# Nanobody mutations at the interface with a Flavobacteriaceae receiver domain

The target was a response regulator receiver domain-containing protein from Flavobacteriaceae, and the sequence used may represent one domain of it. The site was a largely helical surface, with a hydrophobic patch bordered by polar and charged side chains.

Target sequence: MSDKRKIKILFIDDDKATNFLNKHLAKGYGDIESIYLKHSGFEAMEFLENCCNNCENIPNLIFLDINMPAMNGWEFLEEFYNLDEKVVNQIKVIILSSSDDPGDIKRFESNDRLLDFIRKPLNAQTLGSVIQKI

Starting nanobody (VHH) sequence: EVQLVESGGGLVQPGRSLTLSCAASGFPTSRNLMGWYRQAPGKQRELVAAIYTGYTIYADSVKGRFTISRDNAKNSIYLQMNSLRPEDTALYYCAAFGSGSDEFDYWGQGTQVTVSS

This is the structural model for those sequences.
């Protein structure tokens, strides 16, 4: 009972409505301590760099949209993996995609550092399953 | 100019049904997150239901009793409220996300729903 996990989630999606719905979904799940929303890869990188510098608010879990303008999800991952290894190793990343693009699936399958590839929209069953894996 | 106009409120007995309508102008409802909020006297406004494209969410207190829907031809959303209870008594607002915002920026004037024997 007193072993409640402290889960900090970062949602990265340029679609603000999707982020709102994902936040609402996550609020219904009792193990979640913090929910961060970022609307671009650049915003998300800035946030994570601050986490690295201050050793604060490091998320356990990132849900990352692939199709974002300016910096897509794959480009974000390249920058993400260049961050401080001590921070990166604490974070599990899940790809969220609105489609089954074979190229994206192949890139996911060739990357053994990613936890999962999930078709949007995120739902309670899927979120619960992911939470159990971390 | 964005306008949201609610209608369909009224006085009903417990257990009855009511349909709220919200006609939107100045933007297409099909591409925007739309929702219904309610506020009882002395309480904070709370999200009742929301619809975005084909996705819907509901507050726990109304799940299974209320249904949000959209009619793109009429640029309108609806809230079908079944099995109404006295605690559903509130001023009901239609709301929409604003461009460039991560919250509901546009609000109607509200329509009163009163559930009383």
């Amino acid at each position: 009972m007193s072993d409640k996990r402290k889960i900090k989630i970062l949602f990265i999606d340029d679609d603000k409505a999707t982020n709102f719905l994902n936040k609402h979904l996550a609020k219904g799940y009792g193990d979640i301590e913090s929910i961060y929303l970022k609307h671009s890869g650049f915003e998300a990188m800035e946030f994570l760099e601050n986490c690295c510098n201050n050793c604060e608010n490091i998320p356990n879990l990132i849900f990352l949209d692939i199709n974002m303008p300016a910096m897509n999800g794959w480009e974000f991952l390249e920058e993400f993996y260049n961050l401080d290894e001590k921070v990166v190793n604490q974070i599990k990343v899940i790809i969220l995609s609105s489609s089954d693009d074979p190229g994206d699936i192949k890139r996911f399958e060739s990357n053994d550092r990613l936890l999962d590839f999930i078709r949007k929209p995120l739902n309670a069953q899927t979120l619960g399953s992911v939470i159990q894996k971390i | 100019e964005v306008q949201l106009v609610e209608s369909g409120g009224g006085l009903v007995q417990p257990g009855r049904s009511l349909t709220l309508s919200c006609a939107a102008s100045g933007f297409p409802t099909s591409r925007n997150l739309m929702g219904w909020y309610r506020q009882a006297p002395g309480k904070q406004r709370e999200l009742v239901a929301a619809i975005y494209t084909g996705y819907t969410i509901y507050a726990d207190s109304v799940k299974g009793r209320f249904t949000i829907s959209r009619d793109n031809a009429k640029n309108s959303i609806y809230l079908q409220m079944n099995s109404l209870r006295p605690e559903d008594t509130a001023l009901y607002y239609c709301a929409a996300f604003g461009s460039g915002s991560d919250e509901f920026d546009y609000w109607g004037q509200g329509t009163q729903v009163t559930v009383s024997s």

Residues were numbered sequentially along each chain, without an antibody numbering scheme. All structures and binding outcomes were computed predictions, not experimental measurements.

The target site comprised Lys16, Ala17, Thr18, Phe20, Leu21, Asn22, His24, Leu25, Gly28 and Ala124 in helices, with Asp15, Pro121 and Leu122 in loops. The starting binder engaged it through Leu33 in CDR1, Leu47 in the framework, Tyr52, Tyr55 and Ile57 in CDR2, and Phe97, Gly100, Asp102 and Phe104 in CDR3. Each variant was made from and compared with the best design so far, termed the parent sequence. All mutations were in the binder.

## Trial 1: Tyr52Lys

The CDR2 mutant Tyr52Lys was predicted to bind far worse and was discarded. Tyr52 had hydrogen-bonded to target Asp15 and rested against Asp15, Ala17 and Leu21. Although lysine could in principle pair with aspartate, the variant could not be placed reliably on the target. This suggested that a flexible positive side chain was a poor substitute for a ring that covered nonpolar surface while positioning a hydroxyl group.

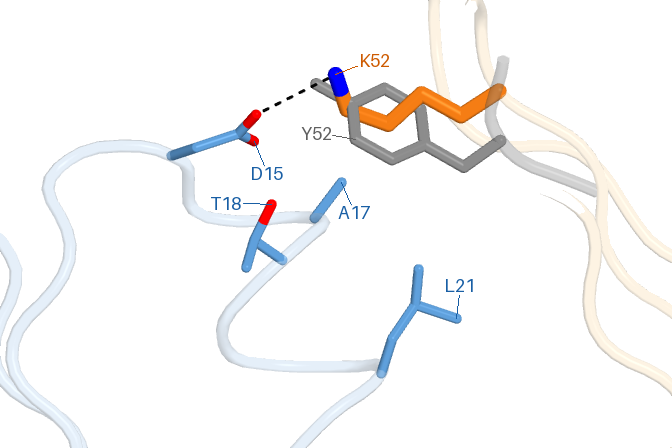
Tyr52Lys is shown near target Asp15, Ala17 and Leu21, with the old side chain gray, the new one orange and target residues blue. Only one of the repeated predictions is pictured each time, with dashes for its possible hydrogen bonds; some don't hold up in repeat predictions, and the text doesn't count them.

## Trial 2: Ile57Tyr and Phe97Met

With Ile57Tyr in CDR2 and Phe97Met in CDR3, the nanobody was predicted to bind better. Position 57 kept its contact with target His24 but lost Leu21, while position 97 kept target Ala17 and Phe20 but lost Lys16. Tyrosine may have suited the histidine ring, and flexible methionine may have fitted more easily beside Phe20, but their effects were not separated. Both entered the parent sequence.

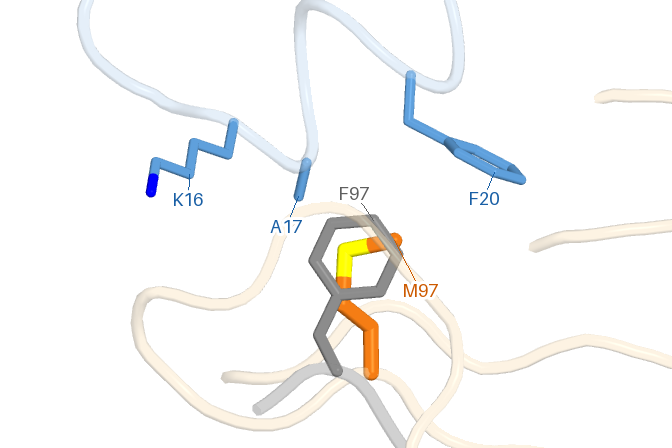
Phe97Met is shown with target Lys16, Ala17 and Phe20.

## Trial 3: Leu33Thr, Tyr52Asn, Gly54Gln and Phe104Tyr

The combination of Leu33Thr, Tyr52Asn, Gly54Gln and Phe104Tyr was predicted to bind far worse and was dropped. No dependable binding geometry emerged. In the parent sequence, Leu33 had covered target Ala17, Phe20 and Leu21, Tyr52 had hydrogen-bonded to target Asp15, and Phe104 had met target Phe20; Gly54 had no persistent contact. Smaller polar residues at 33 and 52 plausibly left the hydrophobic patch poorly covered, although no single mutation could be blamed.

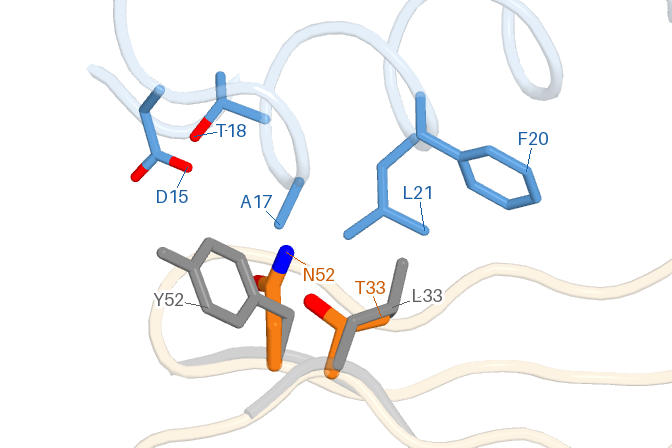
Tyr52Asn and Leu33Thr are overlaid on the parent's pose beside target Asp15, Ala17, Phe20 and Leu21.

## Trial 4: Leu33Met and Tyr55Leu

The variant carrying Leu33Met in CDR1 and Tyr55Leu in CDR2 was predicted to bind much worse. Met33 reached the same target residues as leucine had, namely Ala17, Phe20 and Leu21. Leu55 retained target Pro121 but lost the tyrosine's contact with Leu21. Both replacements were hydrophobic, so shape probably mattered at one or both positions. Neither was kept.

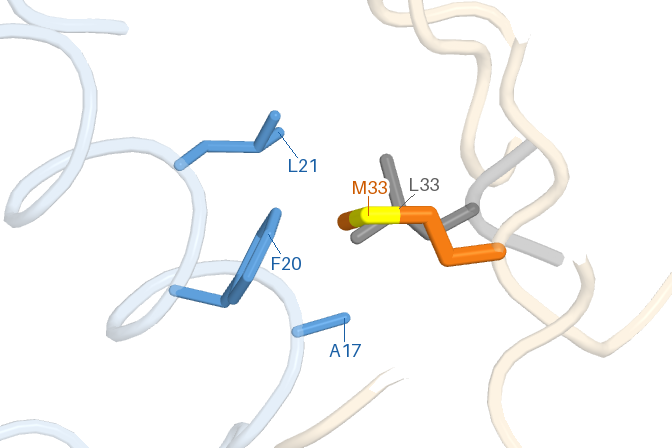
Leu33Met is shown with target Ala17, Phe20 and Leu21.

## Trial 5: Pro28Thr, Thr29Val, Gly54Asp and Tyr55Phe

Pro28Thr and Thr29Val in CDR1, together with Gly54Asp and Tyr55Phe in CDR2, gave a design predicted to bind better. Phe55 preserved the packing against target Leu21 and Pro121 and added Asn22. Asp54 grazed target Pro121, whereas binder positions 28 and 29 made no stable contact before or after. Removing the hydroxyl may have let the ring at 55 settle more closely between helix and loop, though that change was not isolated. All four mutations were carried forward.

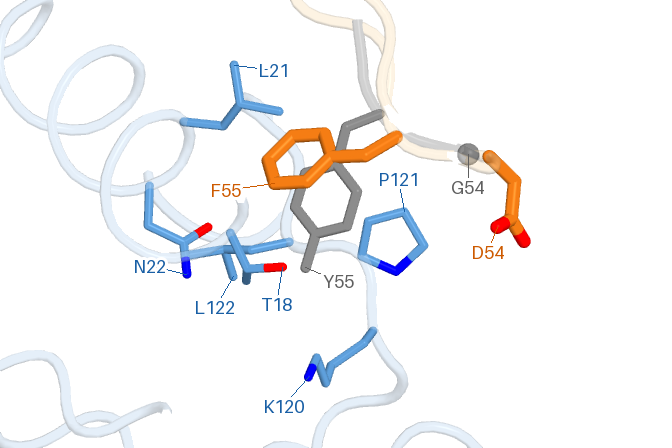
Tyr55Phe and Gly54Asp appear among target residues including Leu21, Asn22 and Pro121.

## Trial 6: Phe55Asn and Asp102Gln

With Phe55Asn in CDR2 and Asp102Gln in CDR3, the design was predicted to bind worse and was set aside. Asn55 still touched target Leu21 and Pro121 but no longer Asn22. Gln102 stayed against target Lys16 and also reached His39. The cost could have come from replacing a nonpolar ring with a small amide, from removing a negative charge beside the lysine, or from both.

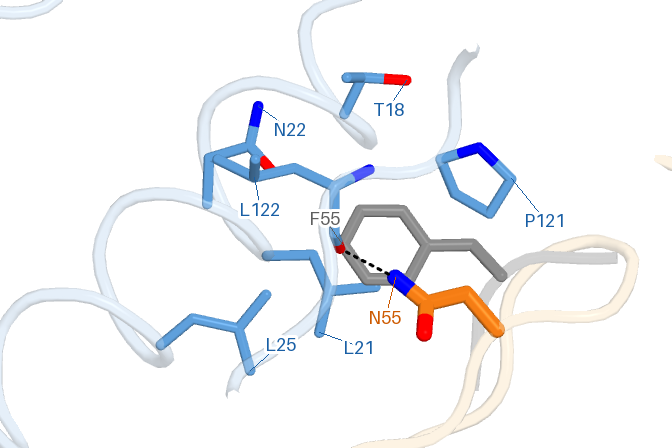
Phe55Asn is shown with target Leu21, Asn22, Pro121 and their neighbors.

## Trial 7: Tyr57Met, Met97Val, Asp102Ser and Phe104Met

A variant combining Tyr57Met in CDR2 with Met97Val, Asp102Ser and Phe104Met in CDR3 was predicted to bind far worse. Tyr57 had by then lain against target His24 and Leu25, whereas Met57 met Leu21 and His24. The shorter Val97 kept target Phe20 but lost Ala17, and Met104 remained on target Phe20 without an aromatic ring. Ser102 exchanged contact with target Lys16 for a hydrogen bond to His39, and binder Glu103 gained a salt bridge to target Lys23. These polar gains apparently did not offset the altered packing, and the parent sequence was retained.

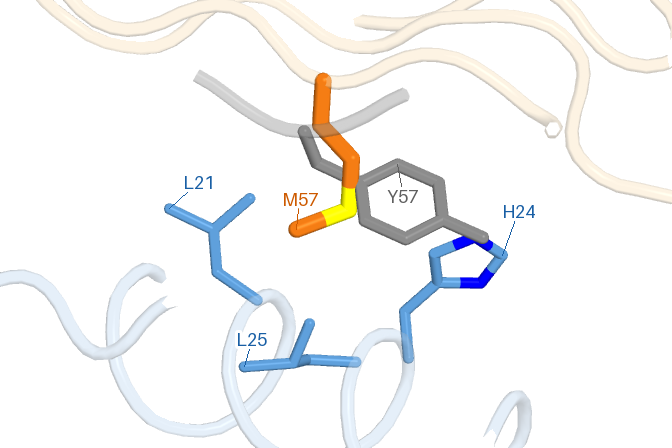
Tyr57Met is shown with target Leu21, His24 and Leu25.

## Trial 8: Asp102Glu

The CDR3 mutant Asp102Glu was predicted to bind about as well as the parent sequence and was not adopted. Aspartate had rested against target Lys16. The longer glutamate kept that contact, formed a salt bridge with the lysine and reached target His39. Surface ion pairs often yield little once lost hydration and flexibility are paid for, which may have applied here.

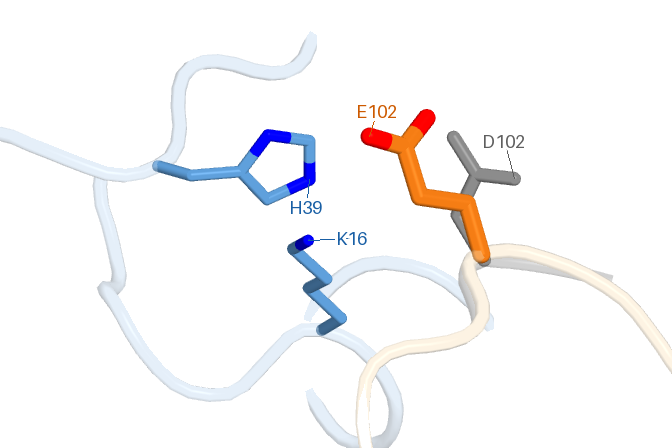
Asp102Glu appears beside target Lys16 and His39.

## Trial 9: Thr53Arg

Thr53Arg in CDR2 left predicted binding essentially unchanged. Threonine had made no lasting contact, while arginine formed a salt bridge with target Asp15. The attraction may have been balanced by the cost of ordering a long, well-hydrated side chain. Thr53 stayed in the parent sequence.

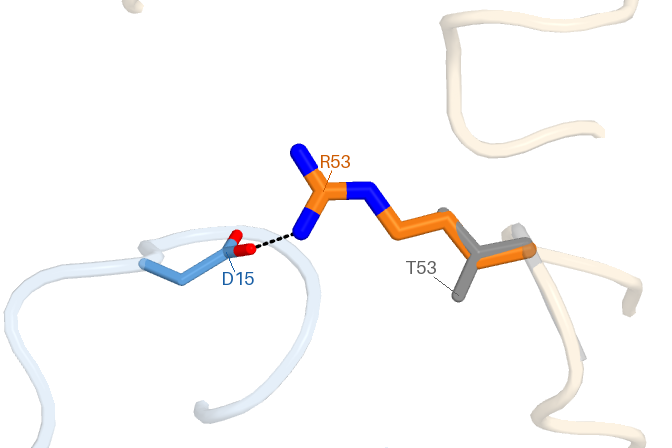
Thr53Arg is shown with target Asp15.

## Trial 10: Gly100Asn and Phe104Tyr

The CDR3 pair Gly100Asn and Phe104Tyr produced a variant predicted to bind much worse, and neither was retained. The backbone of Gly100 had hydrogen-bonded to target Lys16, but Asn100 only brushed that residue. Tyr104 still lay on target Phe20. Glycine may have allowed a loop shape needed for the hydrogen bond, or the added hydroxyl at 104 may have been unfavorable in nonpolar surroundings; the trial did not distinguish these explanations.

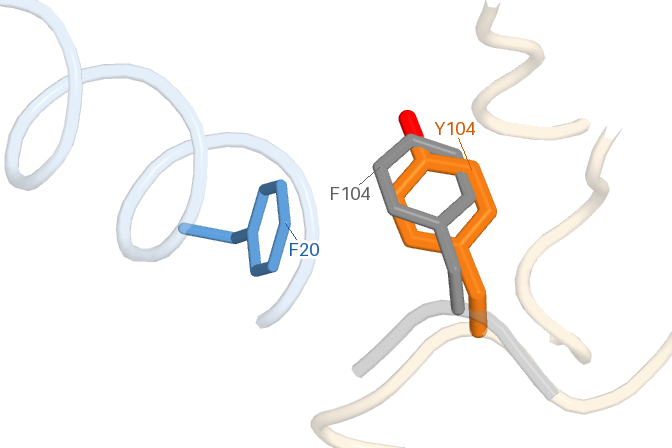
Phe104Tyr is shown beside target Phe20.

## Trial 11: Arg31Ser

With Arg31Ser in CDR1, the nanobody was predicted to bind much as before. Neither residue engaged the target consistently, which fitted the tolerance of a large change in size and charge. The parent sequence kept Arg31.

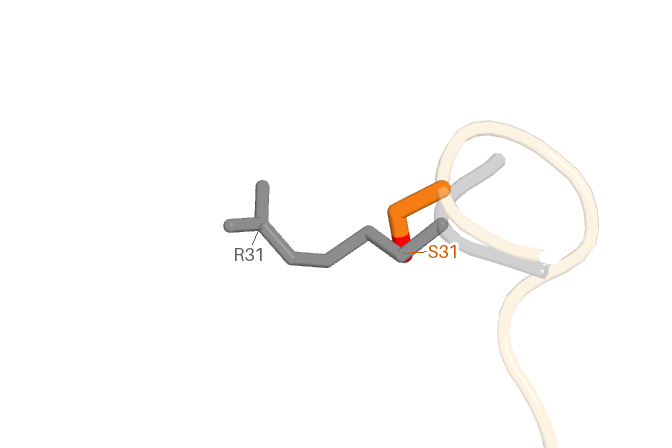
Arg31Ser is shown with no target residue near enough to draw.

## Trial 12: Thr56Ile

The CDR2 mutant Thr56Ile was predicted to bind better and became the parent sequence. Neither threonine nor isoleucine made a stable target contact, so the contacts did not explain the gain. An indirect effect on the flanking binder residues, Phe55 and Tyr57, was one untested possibility.

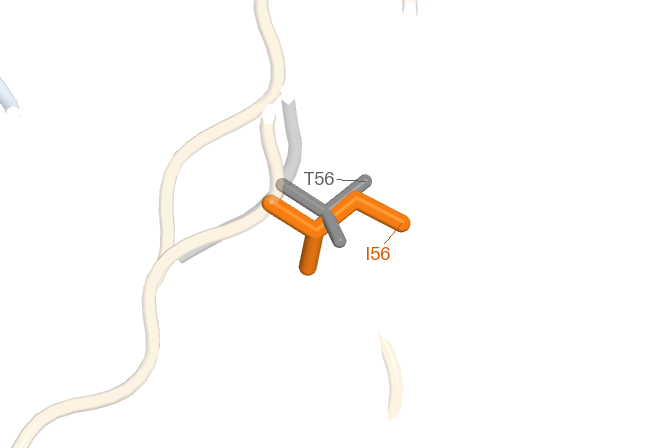
Thr56Ile is shown without target residues, none being close enough to include.

## Trial 13: Ala50Ile and Phe55Met

Ala50Ile and Phe55Met, both in CDR2, yielded a design predicted to bind far worse. Ala50 had only skimmed target Leu21, whereas Ile50 pressed against Phe20, Leu21 and His24. Met55 kept target Leu21 and Pro121 but lost Asn22. The bulkier isoleucine may have crowded the helix despite its added contacts, or the loss of the ring at 55 may have dominated. Both mutations were discarded.

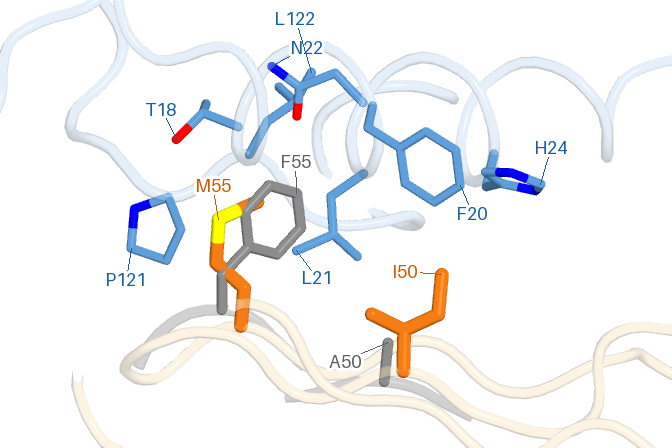
Phe55Met and Ala50Ile appear with target residues including Phe20, Leu21, Asn22, His24 and Pro121.

## Trial 14: Phe55Trp

The single CDR2 mutant Phe55Trp was predicted to bind far worse and was not kept. Trp55 retained target Leu21 and Pro121 but touched Thr18 in place of Asn22. Nearby binder contacts also changed: Tyr52 gained target Leu21, Asp54 lost target Pro121, and Tyr57 lost target Leu25. The larger indole ring probably shifted the seating of CDR2, suggesting that aromatic character alone was insufficient at 55.

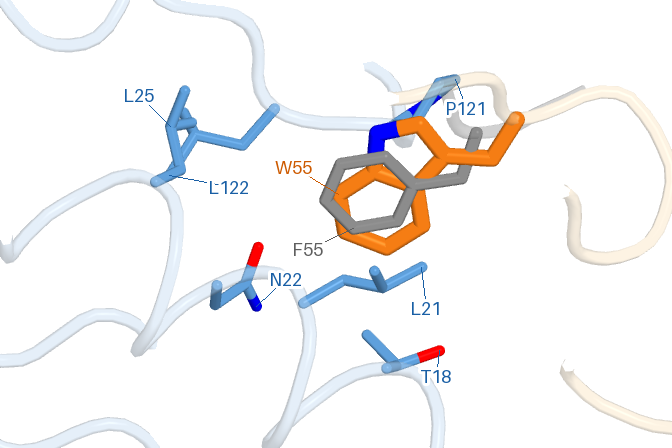
Phe55Trp is shown with target Thr18, Leu21, Asn22, Leu25, Pro121 and Leu122.

## Trial 15: Thr28Pro, Tyr52Phe, Asp54Thr and Tyr57Ile

The variant with Thr28Pro, Tyr52Phe, Asp54Thr and Tyr57Ile was predicted to bind much worse and was rejected. Its placement on the target was too uncertain to assign contacts. In the parent sequence, Thr28 had no regular target partner, Asp54 lay against target Pro121, and Tyr57 covered target His24 and Leu25. Phe52 lacked the hydroxyl with which tyrosine could hydrogen-bond to target Asp15. That loss was a plausible cause, since every variant replacing Tyr52 lacked a reliable pose, but the accompanying mutations may have contributed.

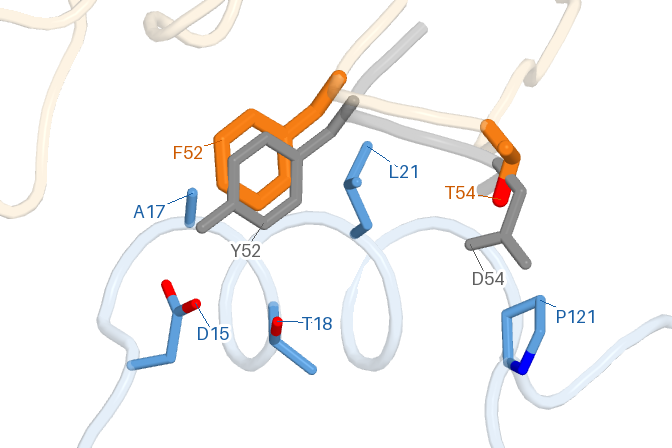
Tyr52Phe and Asp54Thr are shown with target Asp15, Ala17, Thr18, Leu21 and Pro121.

## Final design

The best design came from trial 12 and was predicted to bind far better than the starting nanobody, with a confidently modelled interface. It carried Pro28Thr, Thr29Val, Gly54Asp, Tyr55Phe, Thr56Ile, Ile57Tyr and Phe97Met.

Final sequence: EVQLVESGGGLVQPGRSLTLSCAASGFTVSRNLMGWYRQAPGKQRELVAAIYTDFIYYADSVKGRFTISRDNAKNSIYLQMNSLRPEDTALYYCAAMGSGSDEFDYWGQGTQVTVSS

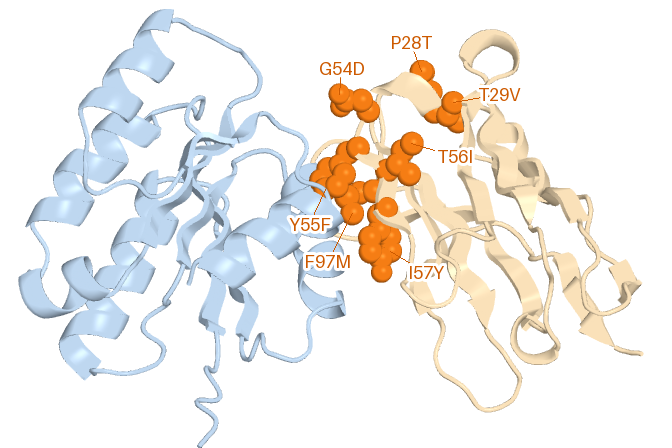
The final complex is shown with the target pale blue, the binder pale orange and side chains that differ from the start as orange spheres.

## What the predictions favored

The predictions favored closely fitted nonpolar coverage of target Ala17, Phe20 and Leu21, supplied by binder Leu33, Met97 and Phe104. In CDR2, they favored Tyr52 hydrogen-bonded to target Asp15, a phenylalanine-sized ring at 55 between target Leu21, Asn22 and Pro121, and Tyr57 against target His24 and Leu25. Isoleucine was preferred to threonine at 56 despite making no steady contact. The best design also kept a small Ala50, with Gly100 and an acidic residue at 102 beside target Lys16. Single mutations supported the preferences at 52, 55 and 56, while the others rested mainly on combined changes.

The clearest changes to avoid were replacing Tyr52 and enlarging Phe55 to tryptophan. Nonaromatic residues at 55, added bulk at 50 and replacements of Leu33, Gly100 or Phe104 appeared only in combinations, all predicted to bind worse. Extra salt bridges to target Asp15 or Lys16 were tolerated but brought no predicted advantage.